The target is an IDEAL domain-containing protein from Bacillaceae.

Target sequence: MKNDFIVLAPFQYMIECTCPRPEHTFILDLHKGDIITVTEEKKYVDSLGWLLLVMVNDYSFFMFIDEIEEFIANKKITSLMDMELRMNYLEYKVNESLDGLNKEQFELFAKELNTLKSLQNELALT

Starting nanobody, numbered sequentially along the chain: QVQLVESGGGLVQAGGSLRLSCAASGSSLSLYTVGWYRQAPGKQRELVAAIGLLGGILYADSVKGRFTLSRDNAKNTVYLQMNSLKPEDTAVYYCNVKTGRDYWGQGTQVTVSS

This is the structural model for those sequences.
């Protein structure tokens, strides 16, 4: 399975075109629920590292792997695989909190689980 | 971890010029998208100019030909040269660095009198 990503929180990304047309450089607004599709195309640029060709809506552009890692660390995006794994874990923790009558843990885990379920449902409708 | 300090704002007559500076510490600006945004009272913050990792520069249509963005990597500083200033350029100008999250400076006021 490709490591496609879903946007968890809004952010802006500057798309830089290597072509001679400056109107192809602009700032893209990413919104919660947007999918960043990772293609198989990649390249290595000295001093910057590996870049992956990605697609968002109708745009394709290269992202540096270090940028992707920073967006993950700052909870701006997550992989679809990691989201599914996180949801499975949260379902377990919710059940564990109910069995242990731990209201504080239940409310914390259930809130996050409901947020991810909402994103998953929106993804299934599109 | 990235700290940004803007300077160079002030009061100027229409047609005048100002140069804004954004000095960074905690990280090299050459590794990230760096930009200037502005916000006038009662309006949304808007992009003025940005420079990306590959050196591409973007300007808002309203400032093209009047404003020039430059970067001095040795000083870890980004400059916005603002020429032919208009009253509608009056705003607080913010420096922004994108590293996977947004870092903002405190802002510097630019006021253009007619």
């Amino acid at each position: 399975m490709k490591n496609d990503f879903i946007v968890l929180a809004p952010f802006q990304y500057m798309i830089e075109c290597t072509c001679p047309r400056p109107e192809h450089t602009f700032i893209l607004d990413l919104h919660k629920g947007d999918i960043i599709t990772v293609t198989e195309e990649k390249k290595y640029v000295d001093s910057l590292g590996w870049l992956l060709l990605v697609m968002v809506n109708d745009y394709s552009f290269f992202m540096f792997i270090d940028e992707i890692e920073e967006f993950i660390a700052n909870k701006k995006i997550t992989s679809l695989m990691d989201m599914e794994l996180r949801m499975n874990y949260l379902e377990y923790k919710v059940n564990e909190s109910l069995d242990g009558l731990n209201k504080e843990q239940f409310e914390l885990f259930a809130k996050e689980l409901n947020t991810l379920k909402s994103l998953q449902n929106e993804l299934a409708l599109t | 971890q990235v700290q940004l300090v803007e300077s160079g704002g002030g009061l100027v007559q229409a047609g005048g010029s100002l140069r804004l500076s954004c000095a960074a510490s905690g990280s090299s600006l050459s590794l990230y998208t760096v930009g200037w945004y502005r916000q006038a009272p009662g309006k949304q913050r808007e992009l003025v100019a940005a420079i990306g990792l590959l050196g591409g520069i973007l300007y808002a249509d309203s400032v093209k030909g009047r404003f020039t963005l430059s970067r001095d990597n040795a000083k870890n500083t980004v400059y916005l040269q603002m020429n032919s200033l208009k009253p509608e350029d009056t705003a607080v100008y913010y420096c922004n660095v994108k590293t996977g999250r947004d870092y903002w400076g405190q802002g510097t006021q630019v006021t253009v009198s007619s």

All structures and outcomes described here were predicted by computer from the binding interface, and none was measured.

After G52Y, the binder was predicted to hold the target more loosely than the starting design, which served as the current lead. Gly52, in the binder's CDR2 loop, lay just within reach of target Met14 and Glu16. With tyrosine there, no reliable complex emerged, so it was unclear what the ring had disturbed. The change was dropped.

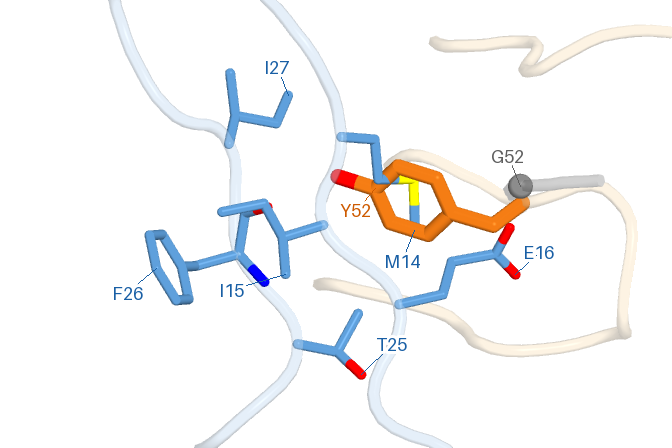
G52Y laid onto the earlier design's pose near target Met14, Ile15 and Glu16, with the old side chain gray, the new one orange and target residues blue. In every panel, a dashed line is a polar contact in that particular model; the discussion ignores those that don't recur across predictions.

In the presence of G100I, predicted binding appeared diminished. Gly100, in CDR3, had skimmed target Glu70, Phe71, Asn74 and Lys76, and the isoleucine variant could not be placed with confidence. Glycine takes up little room and allows backbone angles that a branched residue resists, and either property may have mattered. Gly100 stayed.

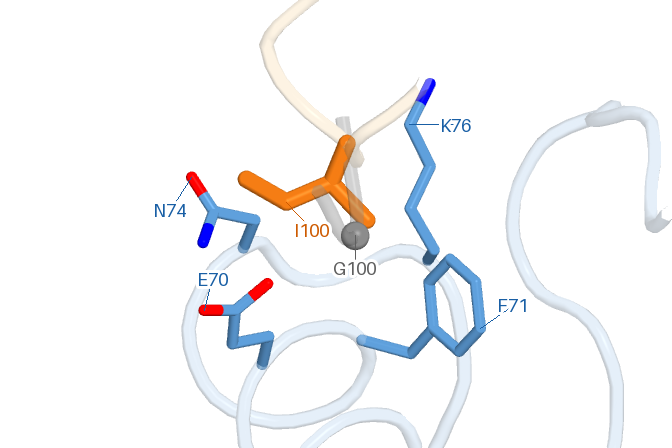
G100I beside target Glu70, Phe71, Asn74 and Lys76.

Variant L58F had a computed affinity similar to that of the current lead. Leu58, in CDR2, rested against the hydrophobic target residues Phe26 and Ile27, whereas phenylalanine kept only the Ile27 contact. The larger ring apparently offered this patch nothing beyond what leucine supplied, and it was not adopted.

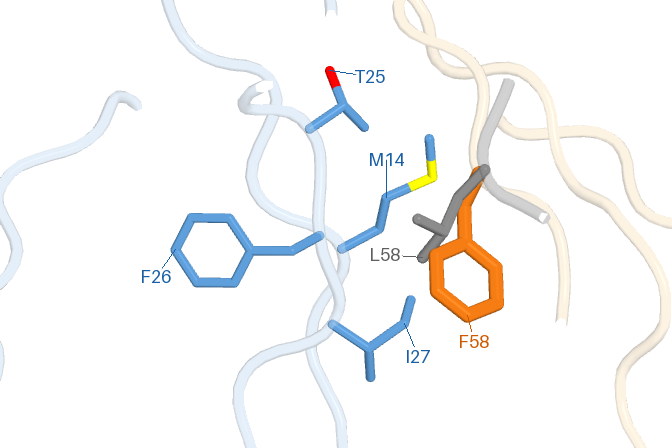
L58F near target Thr25, Phe26 and Ile27.

For the G100N variant, the predicted strength of binding shrank. Asparagine could in principle form hydrogen bonds with the polar target residues near Gly100, such as Glu70 and Asn74, but the modelled complex was too uncertain to show any. A polar side chain had fared no better than a hydrophobic one, and it too was discarded.

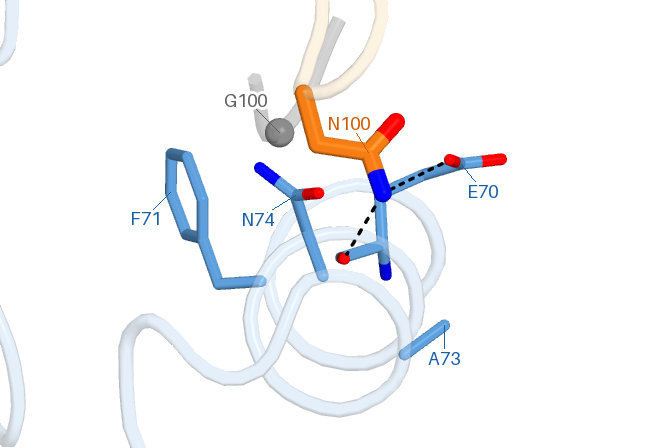
G100N near target Glu70, Phe71, Ala73 and Asn74.

Following G52T, the target was expected to be bound less well than by the current lead. Glycine's faint contacts with target Met14 and Glu16 gave way to an uncertain binding arrangement. Threonine is much smaller than tyrosine, so size alone seemed a poor explanation for the two losses. Glycine was retained.

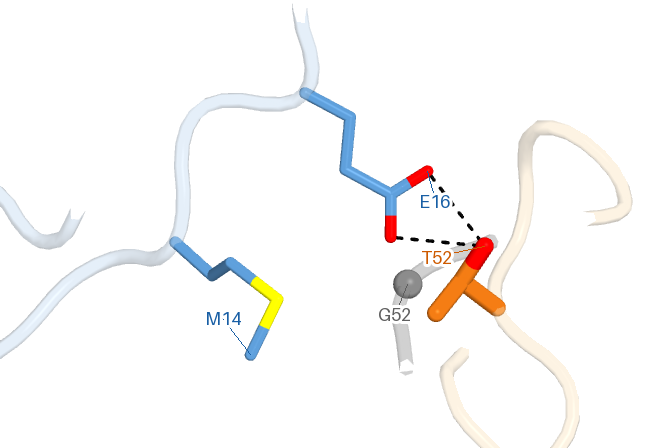
G52T beside target Met14 and Glu16.

Modelling of I57V indicated unaltered binding. Ile57, in CDR2, had no consistent contact with the target, and the shorter valine only grazed target Met14. Removing one carbon from a side chain so little involved in the interface would be expected to matter little. The current lead stood.

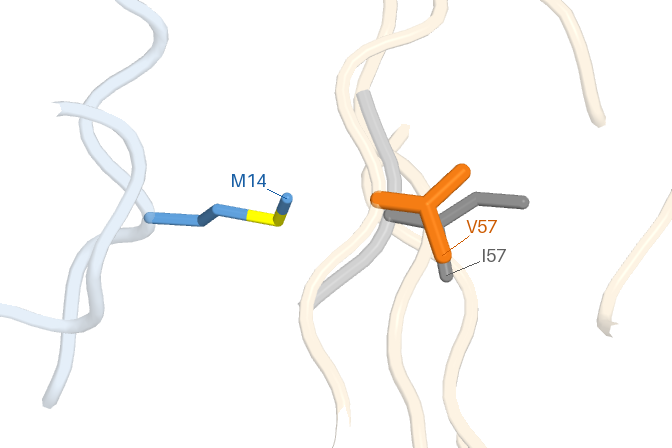
I57V with target Met14.

After G52H, the binder was predicted to hold on about as tightly as the current lead. Unlike glycine, histidine pressed against target Met14, Ile15 and Glu16 and formed a hydrogen bond with Glu16. The binder shifted, however: its Ala50 gained contact with Met14 while its Thr33 lost it, and Leu53 and Leu54 gave up their backbone hydrogen bonds to Glu16. Position 52 could thus accept a side chain, but the gains seemed to be cancelled nearby. The change was not kept.

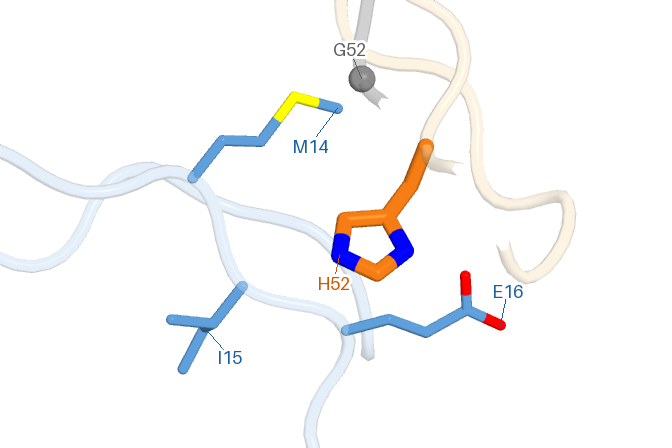
G52H with target Met14, Ile15 and Glu16.

In the presence of G56L, predicted binding was greatly enhanced. Gly56, in CDR2, had offered only a backbone hydrogen bond to target Glu16. Leucine preserved that bond and added side-chain packing against Glu16 and Cys17. Even a charged residue like glutamate has a hydrocarbon stretch to lean on, and the gain probably came from covering this surface while keeping the backbone anchored. This variant became the current lead.

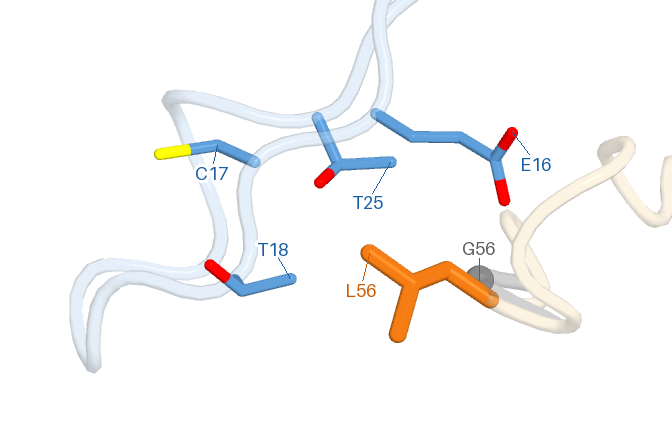
G56L among target Glu16, Cys17, Thr18 and Thr25.

Variant G100S had a lower computed affinity than the current lead. Where glycine had made only glancing contacts, serine settled against target Glu70, Phe71 and Asn74 and formed a hydrogen bond with Asn74. These added contacts did not explain the loss. Since isoleucine and asparagine had also done worse, CDR3 may have depended on glycine's backbone freedom, and Gly100 remained.

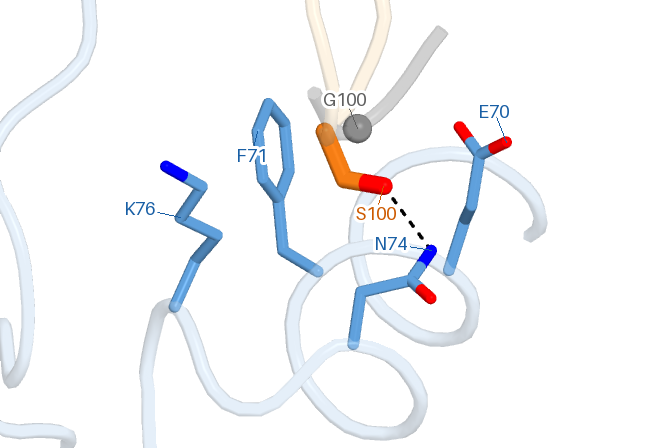
G100S beside target Glu70, Phe71, Asn74 and Lys76.

For the K98Y variant, the predicted strength of binding fell sharply. In the current lead, Lys98 of CDR3 donated a hydrogen bond to target Gln12. With tyrosine, no dependable binding position was found. A rigid, neutral ring probably could not stand in for a slender, flexible chain ending in a charged amine. The change was rejected.

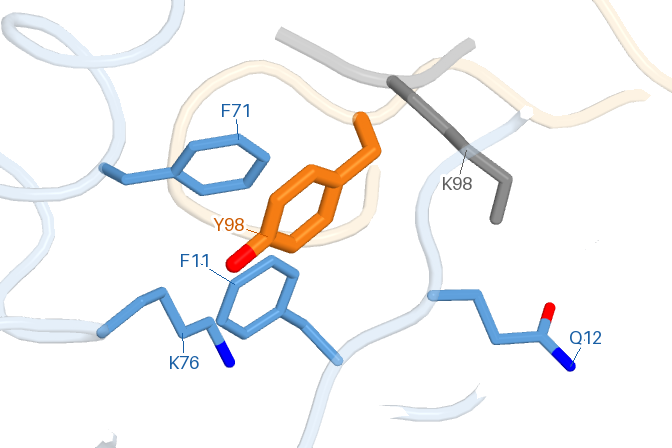
K98Y laid onto the earlier design's pose near target Phe11, Gln12, Phe71 and Lys76.

Following L54H, the target was expected to be bound far less well than by the current lead. Leu54, in CDR2, had made a backbone hydrogen bond to target Glu16 and nestled against Glu16 and Phe64. The histidine variant gave no trustworthy complex, suggesting that a more polar side chain was a poor partner for the hydrophobic surface around Phe64. Leucine was kept.

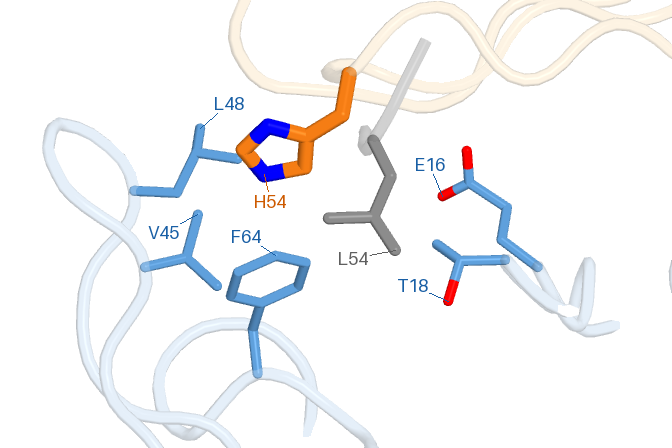
L54H laid onto the earlier design's pose near target Glu16, Val45, Leu48 and Phe64.

Modelling of T99R indicated improved binding. Thr99, in CDR3, had scarcely reached target Glu70 and Asn74. The longer arginine formed a salt bridge with target Asp66, made a hydrogen bond to the backbone of Leu48, and lay against Phe64, Asp66 and Glu67. Its positive charge likely suited this acidic helix.

Elsewhere, binder Leu53, Leu56 and Arg101 gained contacts with target Leu48, Thr25 and Glu70, respectively. Binder Thr33 lost Met14, Leu56 lost Cys17, and framework Tyr37 lost its hydrogen bond to Gln12. The variant became the current lead, carrying G56L and T99R.

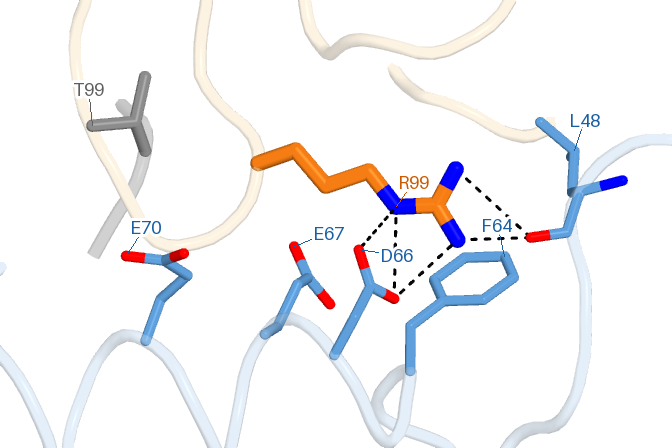
T99R with target Leu48, Phe64, Asp66, Glu67 and Glu70.

After L53R, the binder was predicted to grip the target more tightly than the current lead. Leu53, in CDR2, had touched target Leu48 and Phe64 and bonded through its backbone to Glu16. Arginine gave up Leu48, kept the other two interactions and added a salt bridge to Asp66. Its long stem could apparently do much of leucine's job while its tip reached the acidic patch.

Binder Thr33 regained Met14, and Leu54 picked up contacts with Val45 and Phe64. Meanwhile, binder Arg99 lost Phe64 and its bond to the Leu48 backbone, and Leu58 lost a contact with Thr25. L53R joined G56L and T99R in the current lead.

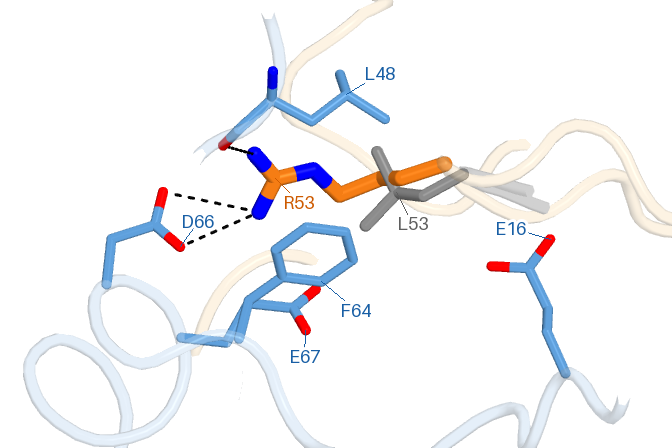
L53R with target Glu16, Leu48, Phe64, Asp66 and Glu67.

In the presence of L56K, predicted binding appeared unaffected. Like leucine, lysine kept the backbone bond to target Glu16 and lay along that residue, but it exchanged packing against Cys17 for a hydrogen bond to the Cys17 backbone. Its hydrocarbon stem plausibly substituted for leucine, with no evident benefit from the charge. Leu56 was retained.

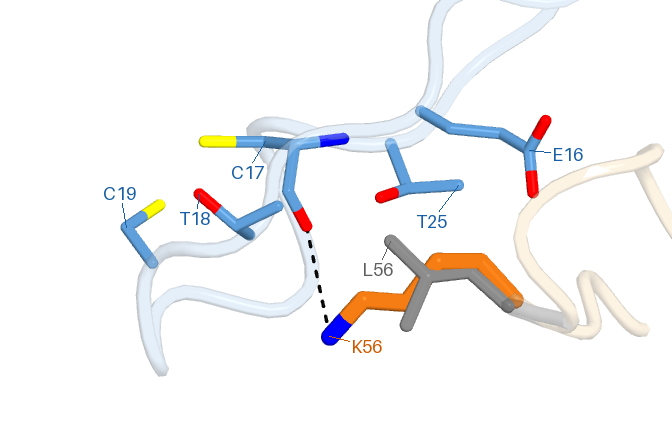
L56K near target Glu16, Cys17, Thr18 and Thr25.

Variant I57T matched the current lead in computed affinity. Isoleucine had lacked a lasting target contact, and threonine merely brushed target Met14 and Thr25. Together with the valine result, this suggested that the side chain at position 57 contributed little, whether polar or hydrophobic. The change was set aside.

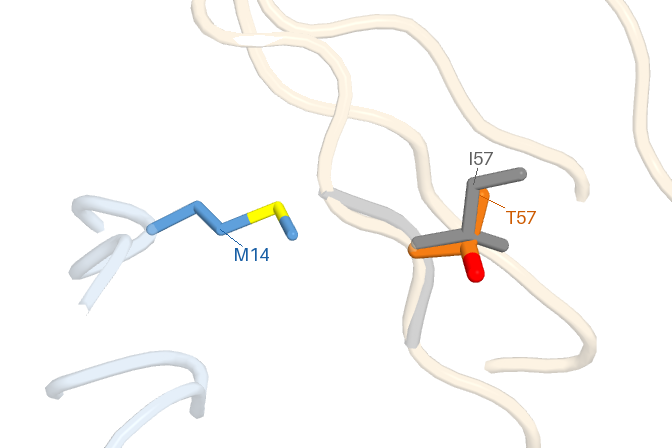
I57T with target Met14.

For the L56V variant, the predicted strength of binding persisted. Valine maintained the backbone bond and packing with target Glu16, and touched Thr18 and Thr25 in place of Cys17. Leucine, lysine and valine had now performed alike, so covering Glu16 seemed to matter more than the exact shape of the side chain. The current lead was unchanged.

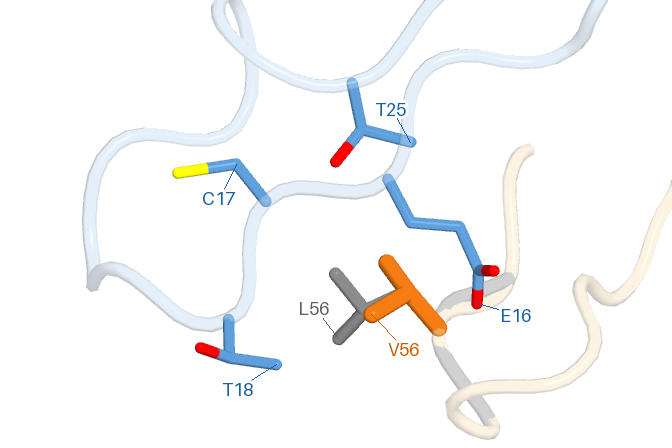
L56V among target Glu16, Cys17, Thr18 and Thr25.

Following L54N, the target was expected to be bound more weakly than by the current lead. Asparagine still touched target Glu16, but it lost leucine's backbone bond to that residue and its contacts with Val45 and Phe64. It formed hydrogen bonds with Thr25 and the Cys17 backbone instead, and the binder moved.

Binder Arg53 switched its salt bridge from Asp66 to Glu16 and Thr33 gained a hydrogen bond to Glu16, while Gly55 and Leu56 lost their backbone bonds to it. As with histidine, the result suggested that a hydrophobic residue at position 54 helped to seat the whole loop. Leu54 stayed.

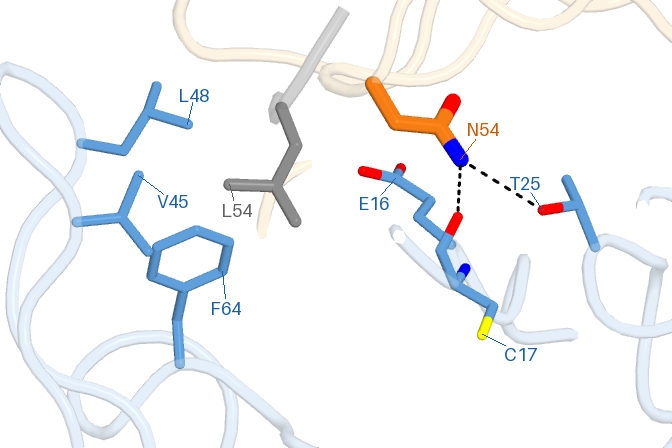
L54N near target Glu16, Cys17, Thr25, Val45 and Phe64.

Modelling of R101N indicated binding on a par with the current lead. Both arginine and asparagine at this CDR3 position leaned against target Asn74. Binder Gly100 gained a backbone hydrogen bond to Asn74, while Leu56 lost contact with Cys17. Arginine's charge and length seemed dispensable here, but the change brought no advantage and was not carried forward.

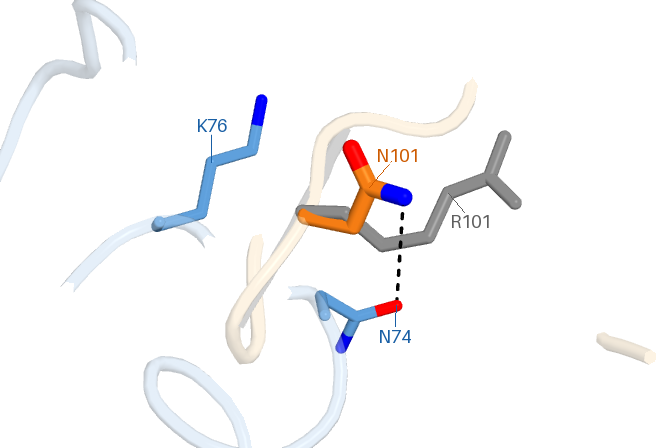
R101N beside target Asn74 and Lys76.

The best design overall combined L53R, G56L and T99R. It was predicted to bind far better than the starting nanobody, with a confidently modelled interface.

Final sequence: QVQLVESGGGLVQAGGSLRLSCAASGSSLSLYTVGWYRQAPGKQRELVAAIGRLGLILYADSVKGRFTLSRDNAKNTVYLQMNSLKPEDTAVYYCNVKRGRDYWGQGTQVTVSS

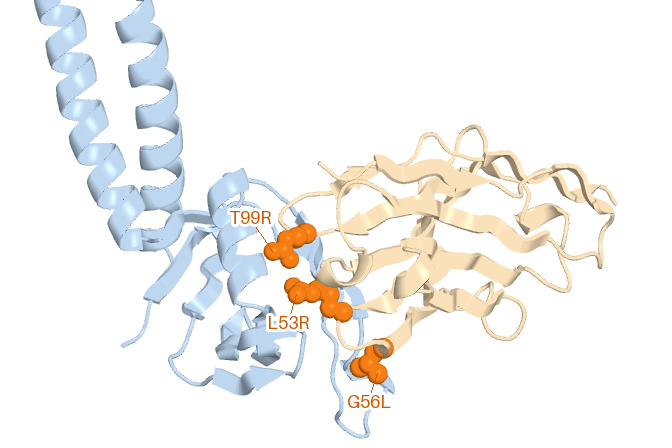
The whole final complex, with the target pale blue, the binder pale orange and the side chains that differ from the start as orange spheres.

Against this target, the predictions favored a CDR2 loop whose residues 53 to 56 all made backbone hydrogen bonds to target Glu16. Within that loop, they favored hydrophobic Leu54 against target Val45 and Phe64, and a side chain at position 56 to cover Glu16, with leucine, valine and lysine serving about equally. They also favored long, positive side chains at binder positions 53 and 99, where both arginines paired with target Asp66.

Around this core, binder Lys98 and Tyr37 formed hydrogen bonds with target Gln12, Thr33 met Met14, Leu47 met Ile27, and Leu58 covered Phe26 and Ile27. Positions 57, 58 and 101 tolerated the replacements tried without gaining from them. The predictions argued against polar residues at position 54, tyrosine at 98, tyrosine or threonine at 52, and every replacement tried for Gly100. Overall, they favored added packing and complementary charge that left the backbone bonds to target Glu16 intact.